The target is an N-acetyltransferase from Alphaproteobacteria, with this sequence: MTIRIDTERLRLRPLAPEDCEAHIQMMLDPAVAATLSPTGGAQSRHDLWRQFASYLGHWDIRGYGWFSVEEKATGAWVGRVGPWMPEGWPGLECGWSIARSHWGQGYAPEAAVGAIKWTFDQFPDLPRIISCIAPANANSQAVAKKIGEQKTAETFELWDMSLDIWAADRAAWLARFG

The binder starts as this 66-residue minibinder: MSLREELLEDFEEAKEEFDKSDMDDDEIADYLTDLFYDFVEDNGEPPDKEFFYWFMSKVIDYLDSR

Structure prediction before any mutation:
Amino acid sequence: MTIRIDTERLRLRPLAPEDCEAHIQMMLDPAVAATLSPTGGAQSRHDLWRQFASYLGHWDIRGYGWFSVEEKATGAWVGRVGPWMPEGWPGLECGWSIARSHWGQGYAPEAAVGAIKWTFDQFPDLPRIISCIAPANANSQAVAKKIGEQKTAETFELWDMSLDIWAADRAAWLARFG
Amino acid sequence: MSLREELLEDFEEAKEEFDKSDMDDDEIADYLTDLFYDFVEDNGEPPDKEFFYWFMSKVIDYLDSR
């Protein structure tokens, strides 16, 4: 099945093997990596390749996963977005990463709204969407607020990190964005 | 003047541009993260997690106060 989600400026499609190099290049940028890992561990291409392989595997295991984000005007790959729930996750998460050269244009919130709409449609019994966001991640907190999530009192312990759980209830979200 | 004080001066200058623009908070946060990384590169410093987290706390305070 070919999934395609169109927003005003962006096209979302399932992450594919040919996206691997673009994803590695995005994640090698320390500014992008810092927003995803408070420990700041520099990730090698070796680690990022294995990480990317697991993203493709999530699609095989769960039947959903990250979307590649393409800019309609240019065809450029600009990031990834979408539902994400590996084993042990506290709920179905919407996550996002945009290549640094494409920051500052509101692409993360635009892509996330498109992905969340798709997710709620695919899972009609899903009561909310979450995002696990580090307390120091100002960028992702601002995106979360813009896409209709609110910080909860819940946390998620991942490795050595304590992440805040941001959430949007299905009914309230669909009334605002649906 | 310390690196933190120098960066805060750049931040204060940037706030004047945010006051003149229609930038949303997510666009401001992207701009300020770019400002941090450009600053450390220009000063020949490797990325420092404590310095980054300290600056991000200033950004969060600013966005919450808008």

The site on the target combines small nonpolar residues (P30, A31, A34, P135, A136, A138), a stretch running through W103 and G104, the amide of N139, and the positive charges of R100, K145 and K146. The binder meets it mainly with its second and third helices. All structures and binding outcomes here are computed, and none is measured.

How does D24->W/D34->W/Y37->I rate as a change to the starting design? Harmful to binding, the prediction says. Loop residue D24 and helix 2 residue D34 form salt bridges with the target's K146 and R100, whereas the tryptophans only rest against those partners, W34 also touching target W103. I37 keeps target A31 but exchanges P30 for R100. Losing the charge pairs is a plausible cost, though the edits cannot be judged separately. The starting design stays.

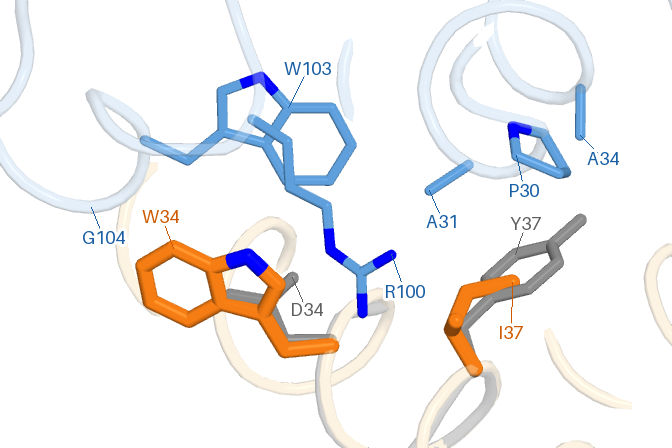
Y37->I and D34->W near target P30, A31, R100 and W103, with old side chains gray, new ones orange and target residues blue. Here and below, any dashes link polar atoms that lie close in one sampled model; the text goes by what most predictions agree on, which may be fewer bonds.

What does D30->T do to binding? It severely impairs predicted binding and is dropped. From helix 2, D30 lies against target W103 and hydrogen bonds to the target's N139 and G104 backbone. The mutant cannot be placed reliably on the target, so its contacts are unknown. Threonine, uncharged and branched close to the backbone, probably lacks the reach and hydrogen-bonding geometry of a carboxylate.

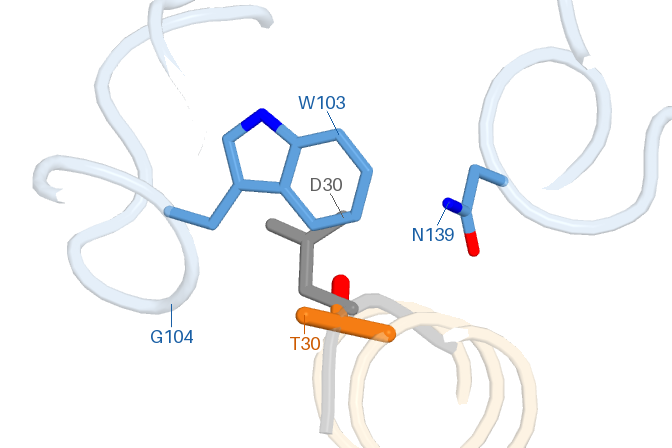
D30->T with target W103, G104 and N139.

S57->Y: keep or toss, binding-wise? Keep; predicted binding improves. S57, on helix 3, makes no lasting contact with the target, while tyrosine reaches the target's P135 and A136. Aromatic rings stack well on proline, and covering this small nonpolar patch likely explains the gain. Y57 is carried forward.

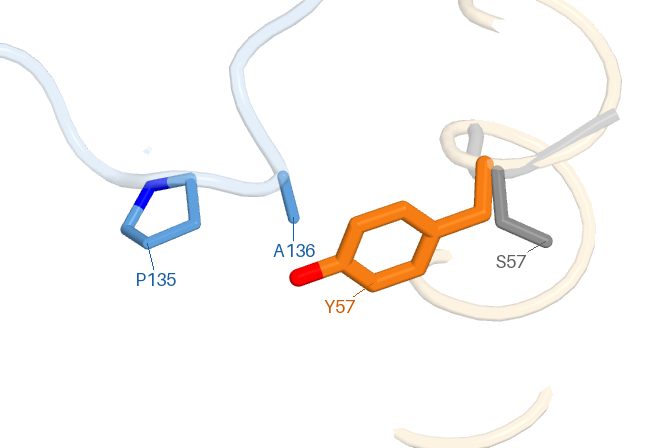
S57->Y beside target P135 and A136.

Does E27->Q/M56->Q weaken the interaction with the target? No, the modelled interaction tightens, and both edits join the best design so far. On helix 2, E27 lies against target G104 and Q105; Q27 stays on that glycine and hydrogen bonds to its backbone. On helix 3, M56 only grazes the target, whereas Q56 sits against target A136 and hydrogen bonds to its backbone and to target N139. Binder K49 loses contact with target G40. The amides appear to suit these exposed polar groups, but their separate contributions are unknown.

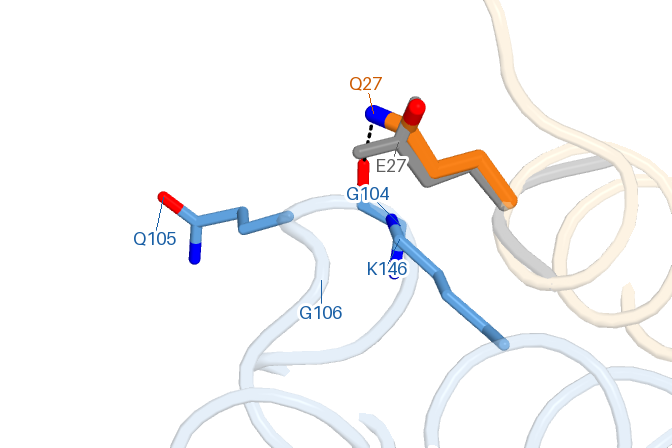
E27->Q with target G104, Q105, G106 and K146.

How is binding affected by D10->E/Y37->F/Y53->D? Positively, in the prediction, so all three edits are kept. Position 10, on helix 1, has no stable target contact either way. F37 covers the target's P30, A31 and A34 just as tyrosine does. On helix 3, D53 still touches target A136 but gives up the tyrosine's hydrogen bonds to the target backbone at P38 and T39, while binder F52 gains contact with target T35. These contacts do not clearly explain the improvement.

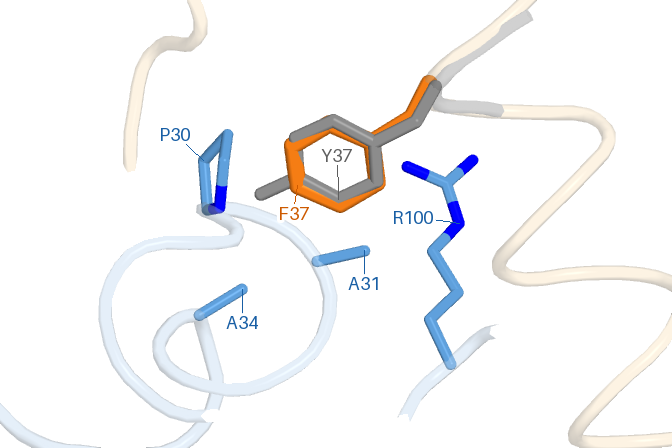
Y37->F with target P30, A31, A34 and R100.

Is T33->M/D53->Y an improvement or a regression over the best design so far? A regression in computed binding, and neither edit stays. On helix 2, M33 still leans on target W103 but lacks the threonine's hydrogen bond to target N139. Y53 regains its bond to the backbone of target P38. Elsewhere, binder D26 gains packing against target K146, but binder F52 leaves target T35 and binder Q56 loses its bond to target N139. Either edit could be responsible.

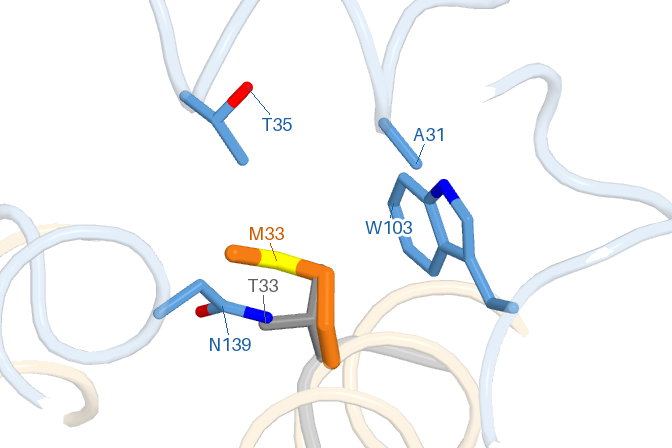
T33->M among target A31, T35, W103 and N139.

How does D30->E/F37->W rate as a change to binding? Neutral, most likely: it is predicted to perform on par, and the best design so far stands. W37 covers the same target residues as F37. E30 keeps target W103 and the bond to the target's G104 backbone, suggesting that a longer carboxylate can serve here. Binder positions 29, 30 and 56 all lose hydrogen bonds to target N139, and Q56 also loses its bond to target A136. The contacts do not show why this costs so little.

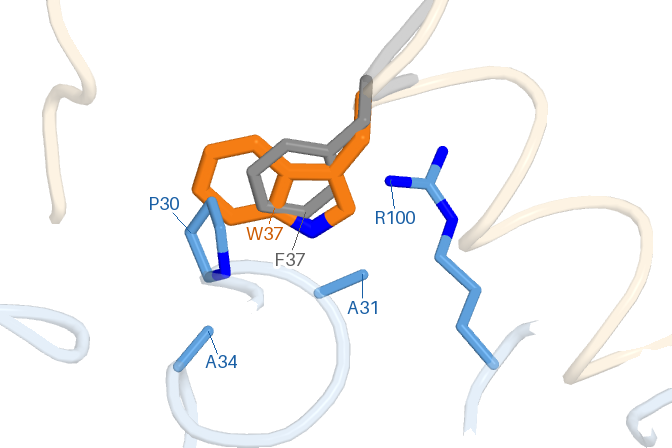
F37->W with target P30, A31, A34 and R100.

What does A29->V/D34->N do to binding? It impairs modelled binding, so the mutant is set aside. V29, on helix 2, touches target A138 and N139 but loses the alanine's backbone hydrogen bond to the latter. N34 reduces the salt bridge with target R100 to a hydrogen bond. Other contacts shift too: binder Q56, for example, bonds to the backbone of target A138 instead of to N139. Crowding at 29 and lost charge at 34 are both plausible causes.

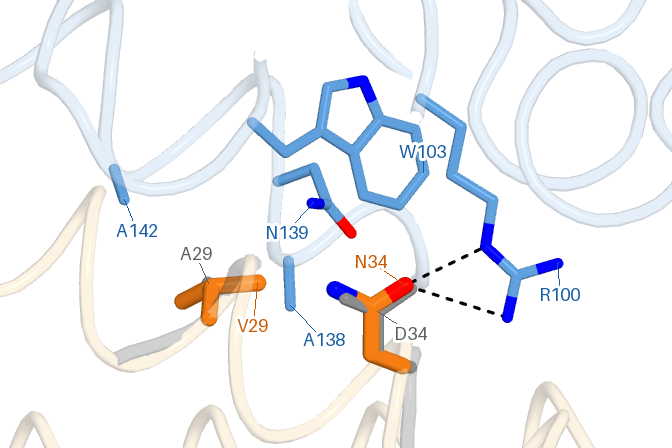
A29->V and D34->N with target R100, W103, A138 and N139.

D38->E: keep or toss, binding-wise? Either. Predicted binding is about the same, and D38 remains. This helix 2 aspartate forms a salt bridge with target R100, while glutamate finds no lasting partner. The bridge therefore seems dispensable, perhaps because binder D34 already pairs with the same arginine.

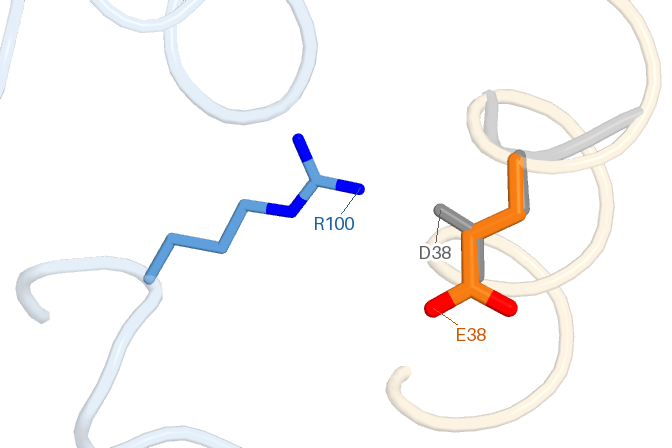
D38->E and target R100.

Does D25->I/A29->Y/Q56->N weaken the interaction? Yes, it is predicted to weaken it greatly, and the edits are discarded. With no trustworthy placement of the mutant, only the old contacts offer clues. D25, early in helix 2, merely brushes target A142. A29 sits directly against target N139, where tyrosine may not fit, and asparagine may be too short for the bonds Q56 makes to target A136 and N139. No single edit can be blamed.

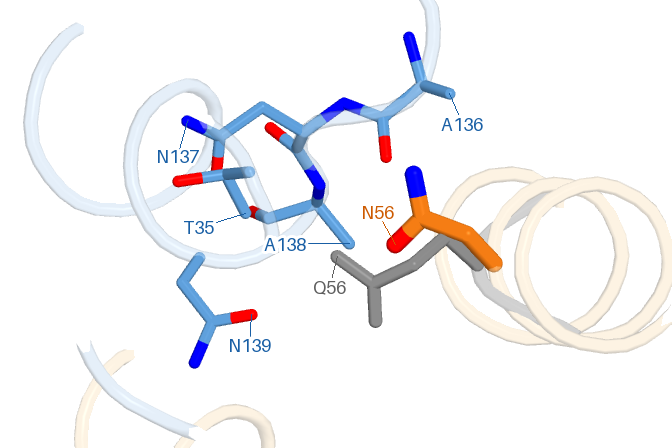
Q56->N, overlaid on the earlier design's pose, with target T35, A136, A138 and N139.

How is binding affected by A29->R/D34->E? Very negatively, by prediction, so neither edit is kept. Again the mutant has no dependable bound arrangement. Glutamate preserves the charge that D34 presents to target R100, though at greater length, while arginine puts a long, positive side chain where alanine nestles against target N139. Limited room at position 29 would fit the valine, tyrosine and arginine mutants alike, but each carries other edits.

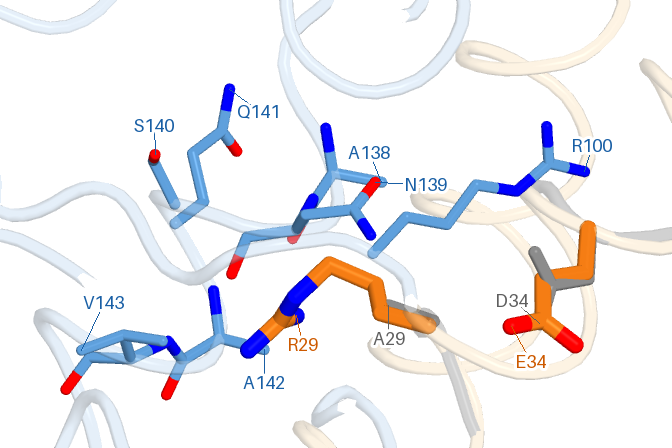
D34->E and A29->R, overlaid on the earlier design's pose, with target R100, A138, N139 and A142.

Is D25->M/D26->Y/D53->L an improvement or a regression over the best design so far? A large regression in predicted binding, and it is not adopted. D26, on helix 2, forms a salt bridge with target K146; tyrosine instead spreads over the target's G106, A108, P109 and V143. M25 reaches target K145, and L53 only skims target A136. Binder Q27 and D30 stop packing against target G104, and binder F52 leaves target T35. Removing three acids from a binder that faces a positively charged site may outweigh the new packing.

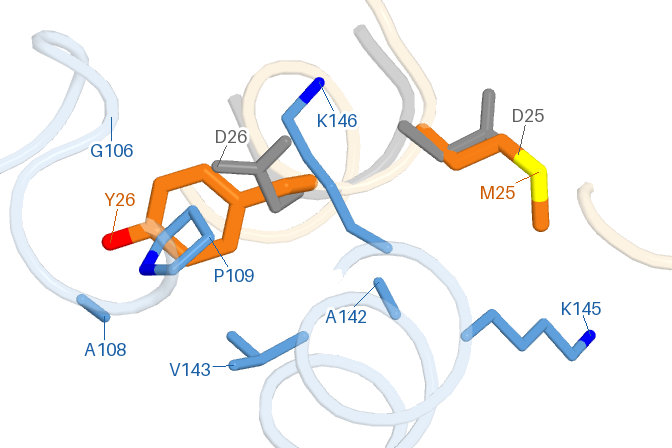
D26->Y and D25->M with target G106, P109, V143, K145 and K146.

How does D25->R/F37->Y rate as a change to binding? Very harmful, the prediction says, and the best design so far is unchanged. The mutant cannot be positioned with confidence. Tyrosine at 37 sits on target P30, A31 and A34 in earlier designs, which casts suspicion on R25. Although D25 hardly contacts the target, a positive charge there could be repelled by the target's K145 and K146. That remains an inference, as R25 is not tested alone.

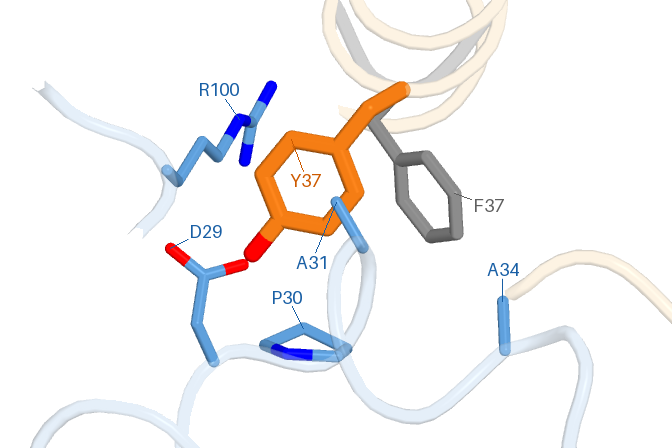
F37->Y, overlaid on the earlier design's pose, with target D29, P30, A31 and A34.

What does D26->M do to binding? It sharply impairs computed binding, so D26 stays. Methionine keeps the contacts with target P109 and A142 and adds V143, but cannot form the salt bridge with target K146. Binder A29 gains contact with target A138, while binder D24 and D30 lose their packing on target K146 and G104, respectively. This lone edit, in line with the tyrosine mutant, suggests that position 26 needs its charge more than extra nonpolar contact.

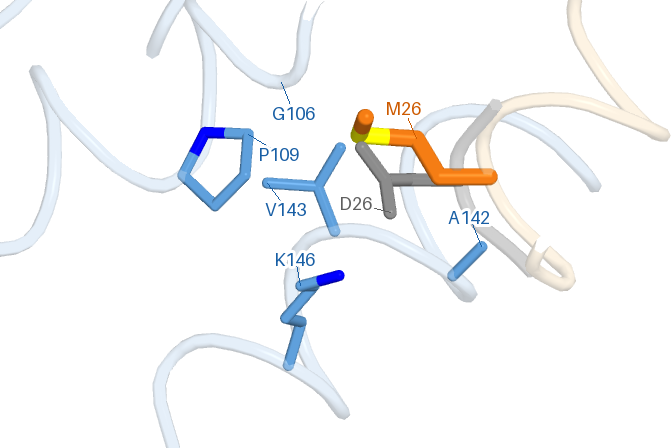
D26->M with target P109, A142, V143 and K146.

D53->P/V59->I/I60->V: keep or toss, binding-wise? Toss; predicted binding becomes much worse. I59 still meets target A138, and V60 still meets target A136 and A138. P53 leaves target A136 and only grazes target P38, while binder F52 loses target T35 and binder Q56 loses its bond to target N139. Proline lacks a backbone amide hydrogen and may distort helix 3, although the other two edits cannot be cleared.

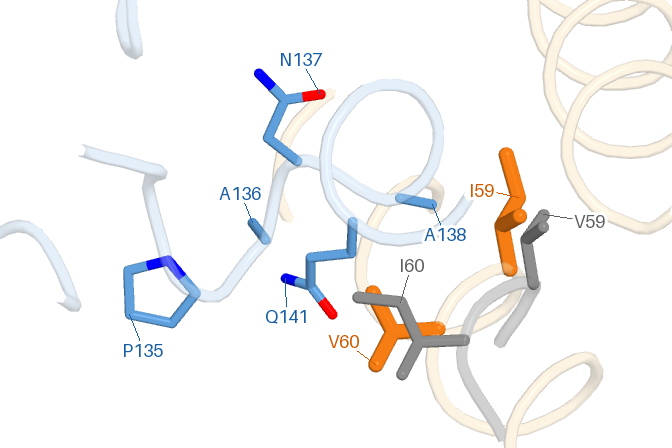
I60->V and V59->I with target P135, A136, A138 and Q141.

The best design overall carries D10->E/E27->Q/Y37->F/Y53->D/M56->Q/S57->Y. It is predicted to bind far better than the start, with a confidently modelled interface.

Its sequence is: MSLREELLEEFEEAKEEFDKSDMDDDQIADYLTDLFFDFVEDNGEPPDKEFFDWFQYKVIDYLDSR

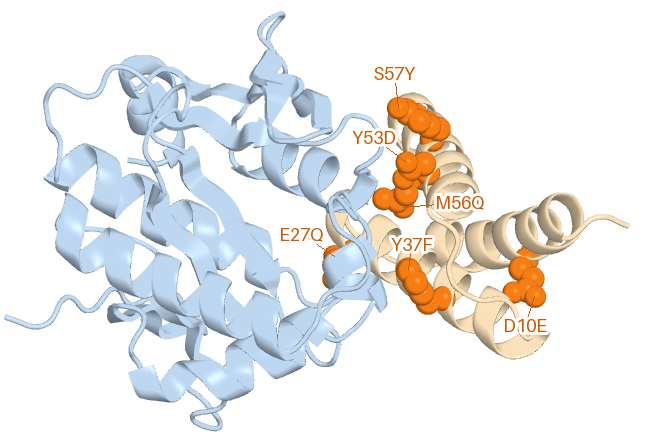
The whole final complex, with the target pale blue, the binder pale orange and side chains that differ from the start as orange spheres.

Against this target, the predictions favor an acidic face on helix 2. The clearest cases are binder D26, paired with target K146, and a carboxylate at 30, set against target W103 and the G104 backbone. Binder D24 and D34 also pair with positive charges, though the evidence for them comes from combined edits, and the bridge from D38 appears optional. The favored helix also has a small A29 and a hydrogen-bonding T33 beside target N139, Q27 on the target's G104 backbone, and an aromatic ring at 37 over target P30, A31 and A34.

On helix 3, the predictions favor Y57 over target P135 and A136, a gain shown by a single edit. They also favor Q56 bonding to target A136 and N139, and D53, each as part of a group of edits, with nonpolar V59 and I60 retained over target A138. They argue against hydrophobic replacements for D26 and threonine at 30 and, less certainly, against bulk at 29, positive charge at 25 and proline within helix 3.